Mutating a minibinder against a cyanobacterial alpha/beta hydrolase

The target was an alpha/beta hydrolase from Cyanophyceae, possibly a single domain of it: MHAPFRPISHSWVASHPDPIGVVEFIGGTMYGIVPHLSYAYFLSRLYEAGYSVIAVPAPPGFQHSAIAQGLLQERTIIRALLQYSPEFPHIWVGHSLGCKYISIVSRLEFAWEPG

The starting design was a 73-residue minibinder: LRLLSKPTSNPEVAIEAMEREWERNPNVVAVRFDVGDVLPVPIRETGMTQEDIDELVEIITEGFEAVVEEAAQ

The site centered on a target strand running from His90 to His95. The binder's second strand lay alongside it, pairing through backbone hydrogen bonds. On one side, the binder's first helix covered the target helix bearing Cys99, Ile102, Ser106 and Phe110. On the other, its second helix met the target's Tyr41, Phe42, Arg45 and Leu46.

All structures and changes in binding described here came from computation, not experiment. Each design was made from the best one so far, the incumbent, and compared with it. Mutations always refer to the binder.

Design 1 combined P26F, F33Q and V35W. The backbone of loop residue Pro26 had hydrogen-bonded to target Ser96, while strand residues Phe33 and Val35 had rested on target Ile91 and Pro89, respectively. The design was predicted to bind far more weakly and was discarded. No reliable complex emerged, so any explanation is tentative: a polar glutamine and a bulky tryptophan may have suited these hydrophobic contacts poorly.

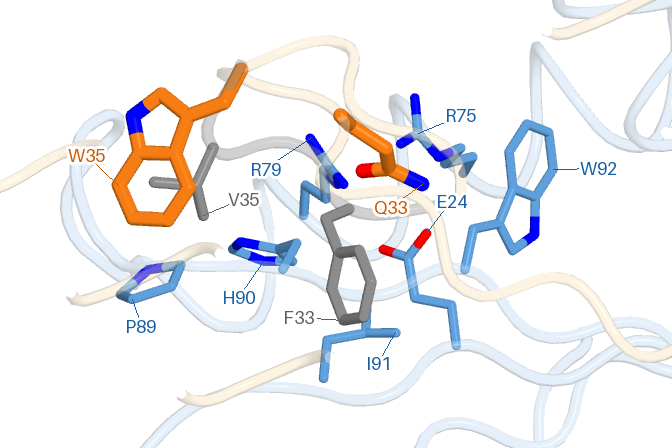
F33Q and V35W, overlaid on the earlier pose near target Pro89 and Ile91, with old side chains gray, new ones orange and target residues blue. These views use one predicted model apiece and draw its polar contacts as dashes; the text follows the consensus of the predictions, so the two can differ.

Design 2 introduced L39V and P40S in the binder's third strand, where neither original residue touched the target consistently. The pair was predicted to be beneficial, and this design became the incumbent. The new residues made no steady contact either, but binder Trp22 and Val28 gained packing on target Cys99, while a few other contacts lapsed. Valine and serine generally fit strands better than proline does, so the gain may have come indirectly, through the binder's fold.

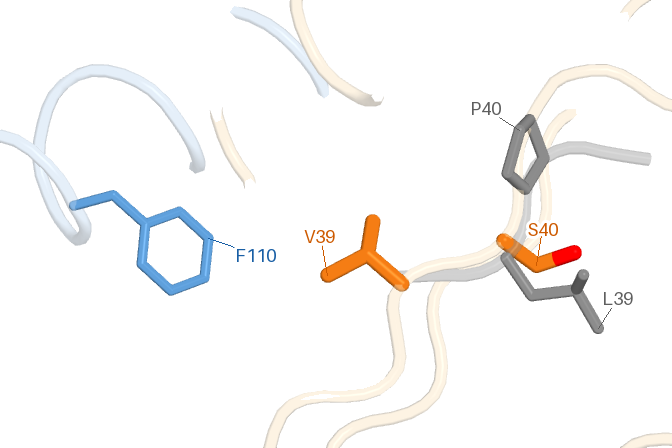
L39V and P40S, shown with target Phe110.

Design 3 carried W22Q, R44F and I53V. In the first helix, Trp22 had hydrogen-bonded to the backbone of target Ser96 and packed against Ser96, Cys99 and Lys100. Arg44, in the third strand, had no steady contact, and Ile53, in the second helix, lay on target Tyr41 and Phe42. This design was superior by the score, and all three mutations were kept. Gln22 retained only the Cys99 and Lys100 packing, Val53 kept its predecessor's partners, and Phe44 stayed off the target. The contacts did not explain the gain.

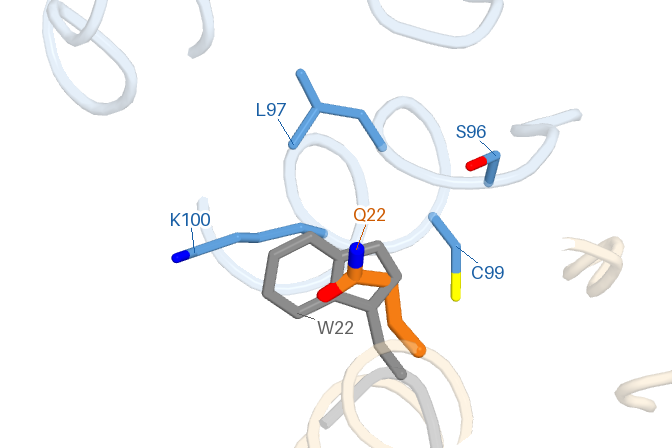
W22Q beside target Ser96, Leu97, Cys99 and Lys100.

Design 4 tested M18F, V53M and T61D. Met18, in the first helix, had packed on target Cys99, Ile102 and Ser103. In the second helix, Val53 touched target Tyr41 and Phe42, and Thr61 hydrogen-bonded to target Tyr51. The set was predicted to diminish binding sharply. Met53 and Asp61 preserved those contacts, but Phe18 traded Ile102 for Lys100, and neighboring Gln22 lost its packing. A rigid ring may have fitted between the helices less well than flexible methionine.

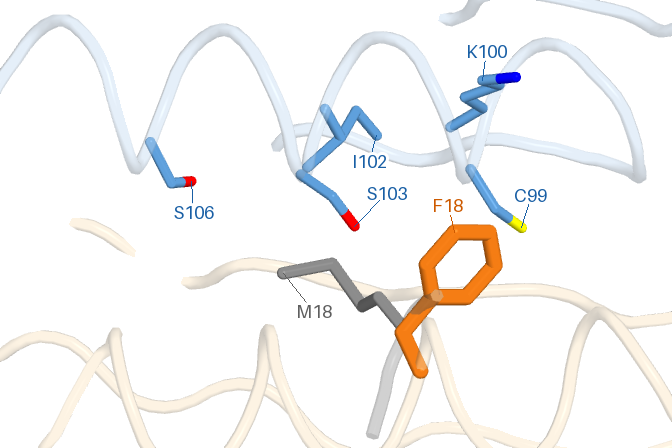
M18F among target Cys99, Lys100, Ile102 and Ser103.

In design 5 the mutations were V28L, L56F and V57Y. Strand residue Val28 had paired with the backbone of target Ser96 and touched Cys99. In the second helix, Leu56 met target Phe42, and Val57 met Phe42, Arg45 and Leu46. Binding was predicted to be much weaker. Leu28 and Phe56 kept their partners, but Tyr57 left Phe42 and Leu46 to lie on Arg45 and Ala49, and binder Thr61 lost its hydrogen bond. The larger side chains probably crowded a surface better suited to compact ones.

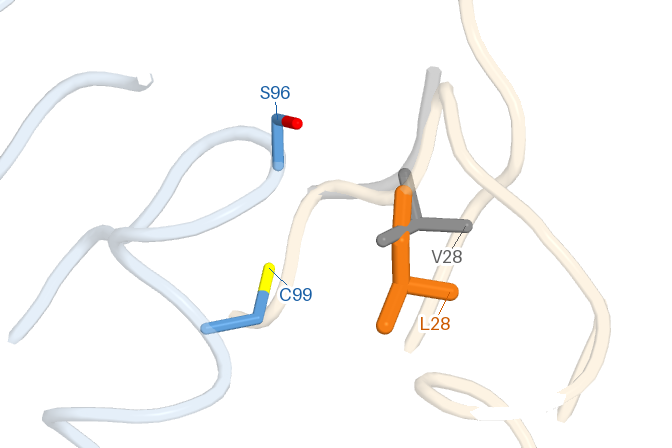
V28L next to target Ser96 and Cys99.

Design 6 made P42M in the third strand, G47E in a loop and G63Q in the second helix. None of these positions had been in steady contact with the target. The combination was predicted to boost binding, making this the new incumbent. The replacements also stayed clear of the target, although binder Val53 now reached target Arg45. Removing proline from a strand and glycine from a helix often steadies a fold, which could account for the result.

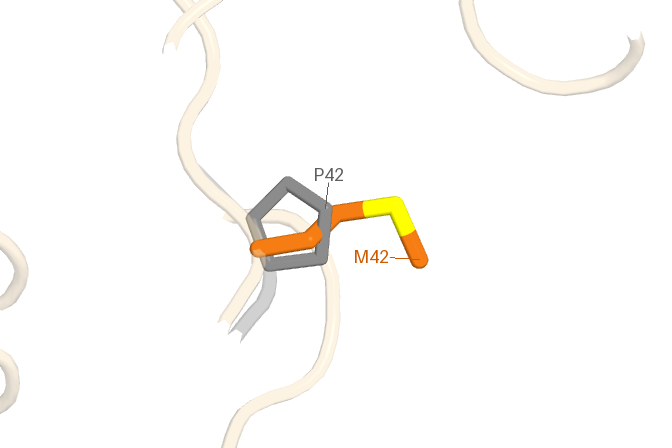
P42M, with no target residue close enough to be drawn.

Design 7 paired R32Y with F64Y. Strand residue Arg32 had formed a salt bridge with target Glu109, hydrogen-bonded to Ser106 and packed on Trp92 and Ile102, though it also sat near the like-charged Arg75. Phe64, in the second helix, lay against target Ile20, Tyr51, Pro89 and Ile91. The pair was predicted to be strongly deleterious. Tyr64 kept its packing and added a hydrogen bond to the Ile20 backbone, while Tyr32 hydrogen-bonded to Glu109. A neutral hydroxyl was probably a poor substitute for arginine's charge.

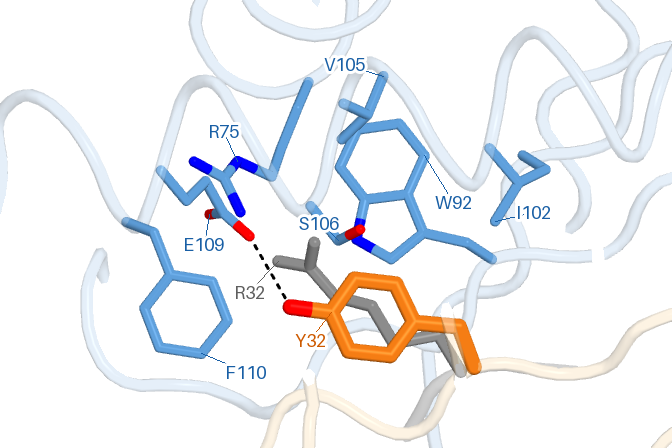
R32Y among target Trp92, Ile102, Ser106 and Glu109.

Design 8 brought together M18Y, D34Y and V53M. Met18 had contacted target Cys99, Ile102 and Ser103, and Val53 had contacted target Tyr41, Phe42 and Arg45. Strand residue Asp34 had paired with target His90 and formed a salt bridge with Arg75, despite lying near Glu109. By the score, this design was far inferior. Tyr18 held only Cys99, Met53 lost Arg45, and Tyr34 exchanged the salt bridge for packing on Phe110. A ring at 18 again coincided with lost Gln22 contacts, but V53M was also shared with design 4, so the blame could not be assigned.

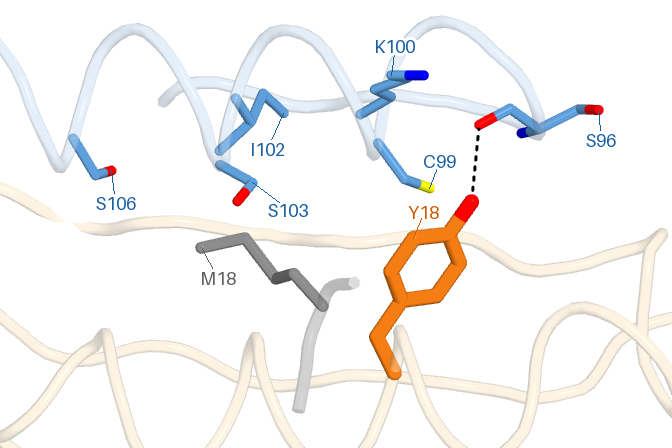
M18Y facing target Cys99, Ile102 and Ser103.

Design 9 involved R32L and D54S. Arg32 had bonded to target Glu109 and Ser106, while Asp54, in the second helix, had a salt bridge to target Arg45 and a hydrogen bond to Tyr41. The design was predicted to bind more weakly. Leu32 still packed on Trp92 and Ile102, and Ser54 hydrogen-bonded to Arg45, but both salt bridges were gone. Packing and neutral hydrogen bonding apparently did not make up for them.

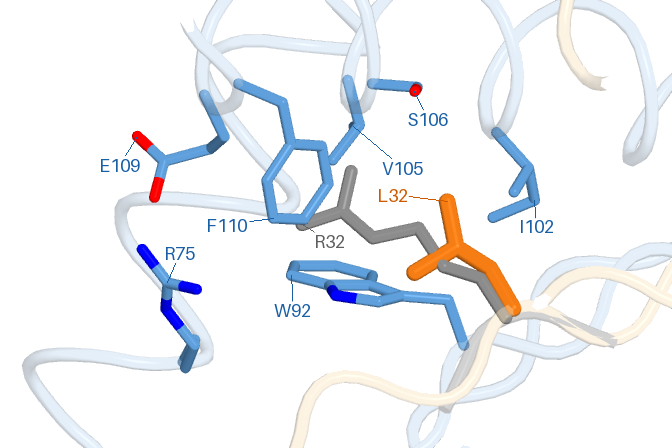
R32L near target Trp92, Ile102, Ser106 and Glu109.

Design 10 applied I15Q, D34Y and V57E. Ile15, in the first helix, had packed on target Ser106 and Arg107. Asp34 had paired its charge with target Arg75, and Val57 had lain on target Phe42, Arg45 and Leu46. A large loss of binding was predicted, and the binder could not be placed with confidence. Losing a salt bridge while making hydrophobic contacts on both helices polar may have been too much.

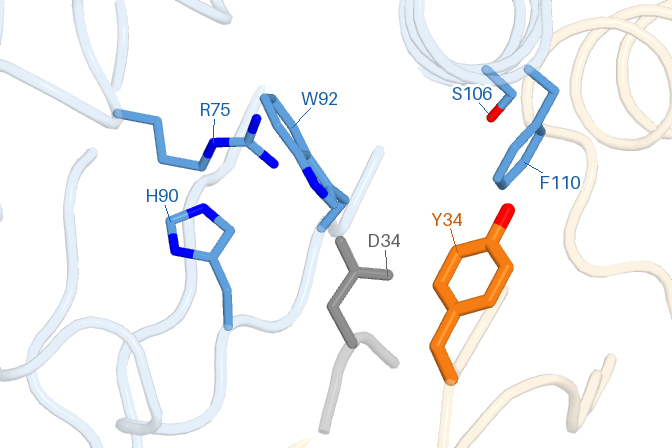
D34Y, overlaid on the earlier pose near target Arg75, His90 and Phe110.

Design 11 consisted of M18A, A30V and Q50N. Met18 had reached target Cys99, Ile102 and Ser103. Strand residue Ala30 had paired with target Gly94 and touched Cys99, and Gln50, in the second helix, had met target Tyr41. These mutations were predicted to be deleterious. Ala18 lost steady contact, although Val30 extended to Ile102 and Asn50 stayed on Tyr41. The larger residue at 30 seemingly could not replace the missing methionine.

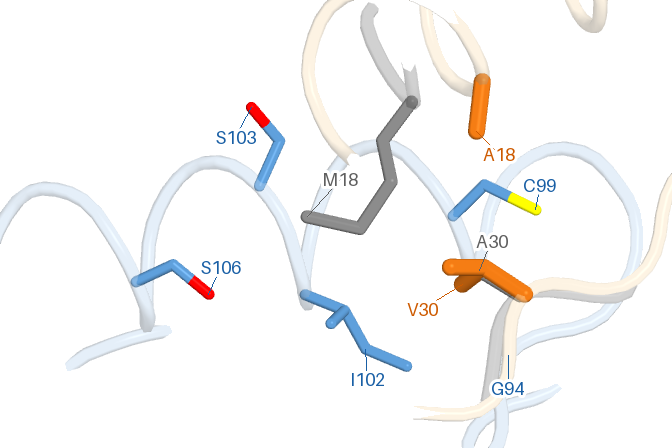
A30V and M18A with target Gly94, Cys99, Ile102 and Ser103.

Design 12 restored tryptophan through Q22W and added D37R and I59A. Gln22 had packed on target Cys99 and Lys100, whereas loop residue Asp37 and helix residue Ile59 had no steady contacts. The change was predicted to be neutral, and the incumbent stayed. Trp22 regained its hydrogen bond to Ser96 and also packed on Ser96 and Leu97, while the other two stayed off the target. Either the extra contacts were worth little or the accompanying mutations offset them.

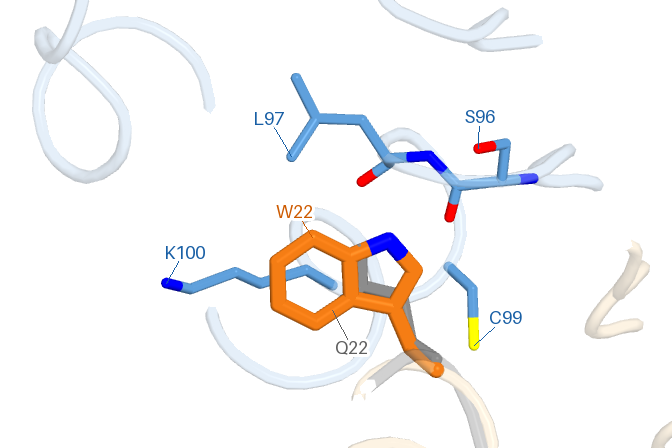
Q22W against target Ser96, Leu97, Cys99 and Lys100.

Design 13 contained E12F, V29T and F64D. Glu12, in the first helix, had no steady partner, strand residue Val29 touched target His95, and Phe64 covered target Ile20, Tyr51, Pro89 and Ile91. Predicted binding was about unchanged, and the mutations were not kept. Phe12 found target Trp112, Thr29 only grazed the target strand, and Asp64 hydrogen-bonded to Tyr51 while losing Ile20 and Pro89. Gains may have balanced losses, but a ring at 64 did not appear essential.

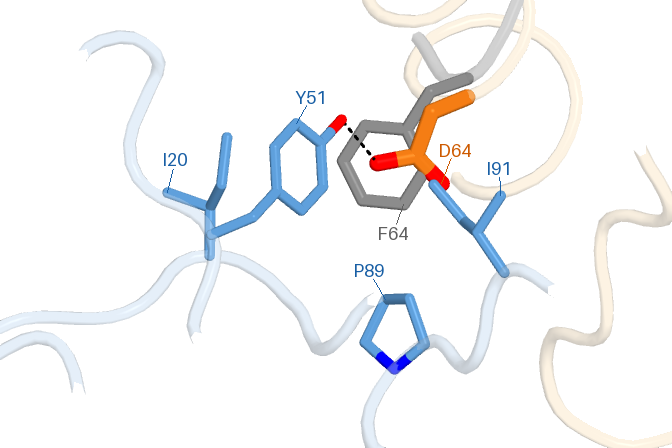
F64D amid target Ile20, Tyr51, Pro89 and Ile91.

Design 14 altered adjacent strand residues with V31I and R32F. Val31 had packed on target Val93, and Arg32 had bonded to target Ser106 and Glu109. The pair was predicted to diminish binding greatly. Ile31 stayed on Val93, and Phe32 packed on Trp92, Ser106 and Phe110 with no side-chain polar bonds. Binder Asp34 also lost its salt bridge to target Arg75, suggesting that the whole charged cluster had been disturbed.

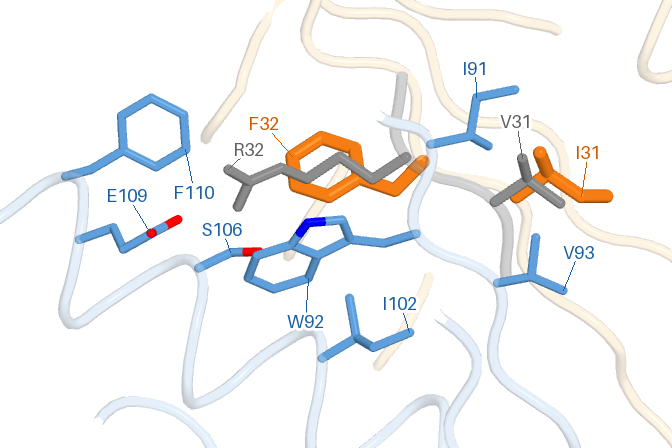
R32F and V31I with target Trp92, Val93, Ser106 and Glu109.

Design 15 changed the same strand through R32I, F33L and D34F. Arg32 and Asp34 had formed salt bridges with target Glu109 and Arg75, respectively, and Phe33 had packed on target Ile91. It proved far inferior by the score. Backbone pairing survived, Leu33 stayed on Ile91, and both Ile32 and Phe34 packed on Trp92. The likely cost was leaving the target's charged residues without their partners.

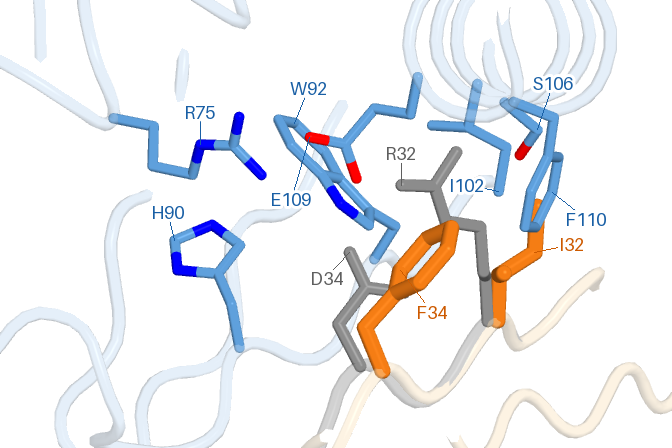
R32I and D34F near target Arg75, Trp92, Glu109 and Phe110.

Design 16 combined F33L, M48L and V57I. Phe33 had touched target Ile91, loop residue Met48 had packed on target Tyr39, Phe42 and His95, and Val57 had met target Phe42, Arg45 and Leu46. The predicted effect was neutral, leaving the incumbent in place. Each replacement kept the same partners, as might be expected of conservative hydrophobic swaps. The tolerance of F33L here further implicated the lost charges in design 15.

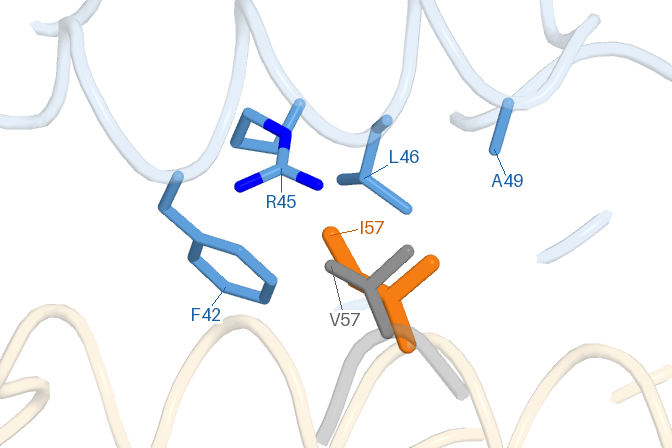
V57I beside target Phe42, Arg45, Leu46 and Ala49.

The best overall was design 6, which carried W22Q, L39V, P40S, P42M, R44F, G47E, I53V and G63Q and was predicted to bind far more tightly than the start. Its sequence was: LRLLSKPTSNPEVAIEAMEREQERNPNVVAVRFDVGDVVSVMIFETEMTQEDVDELVEIITEQFEAVVEEAAQ

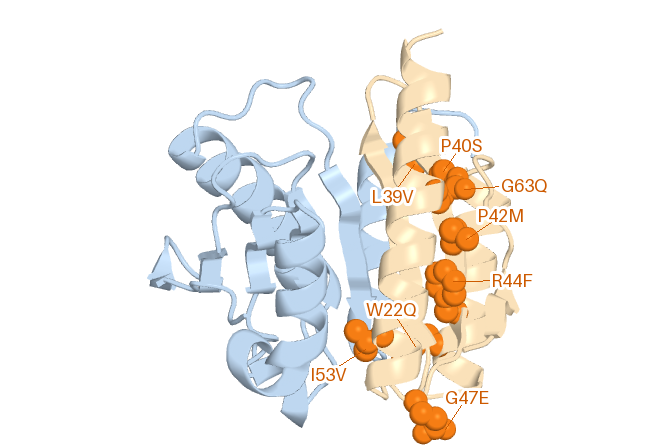
The final complex, with the target pale blue, the binder pale orange and side chains that differ from the start as orange spheres.

Against this target, the predictions favored a binder strand paired with target His90, Trp92, Gly94 and Ser96, carrying arginine at 32 for Glu109 and aspartate at 34 for Arg75. Every design that replaced either residue fared worse, although each included other mutations. The best design also kept Asp54 opposite target Arg45.

Around those charges, the predictions favored moderately sized hydrophobic side chains: methionine at 18 against target Cys99 and Ile102, phenylalanine or leucine at 33 on Ile91, and valine or isoleucine at 57 on Phe42 and Leu46. Binder positions 22 and 64 appeared more forgiving. The changes to avoid were removing the strand's charges, putting rings at 18 or 57, and shrinking 18 to alanine. Most retained mutations lay outside the main contacts, suggesting that the predictions rewarded keeping this interface intact while improving the fold behind it.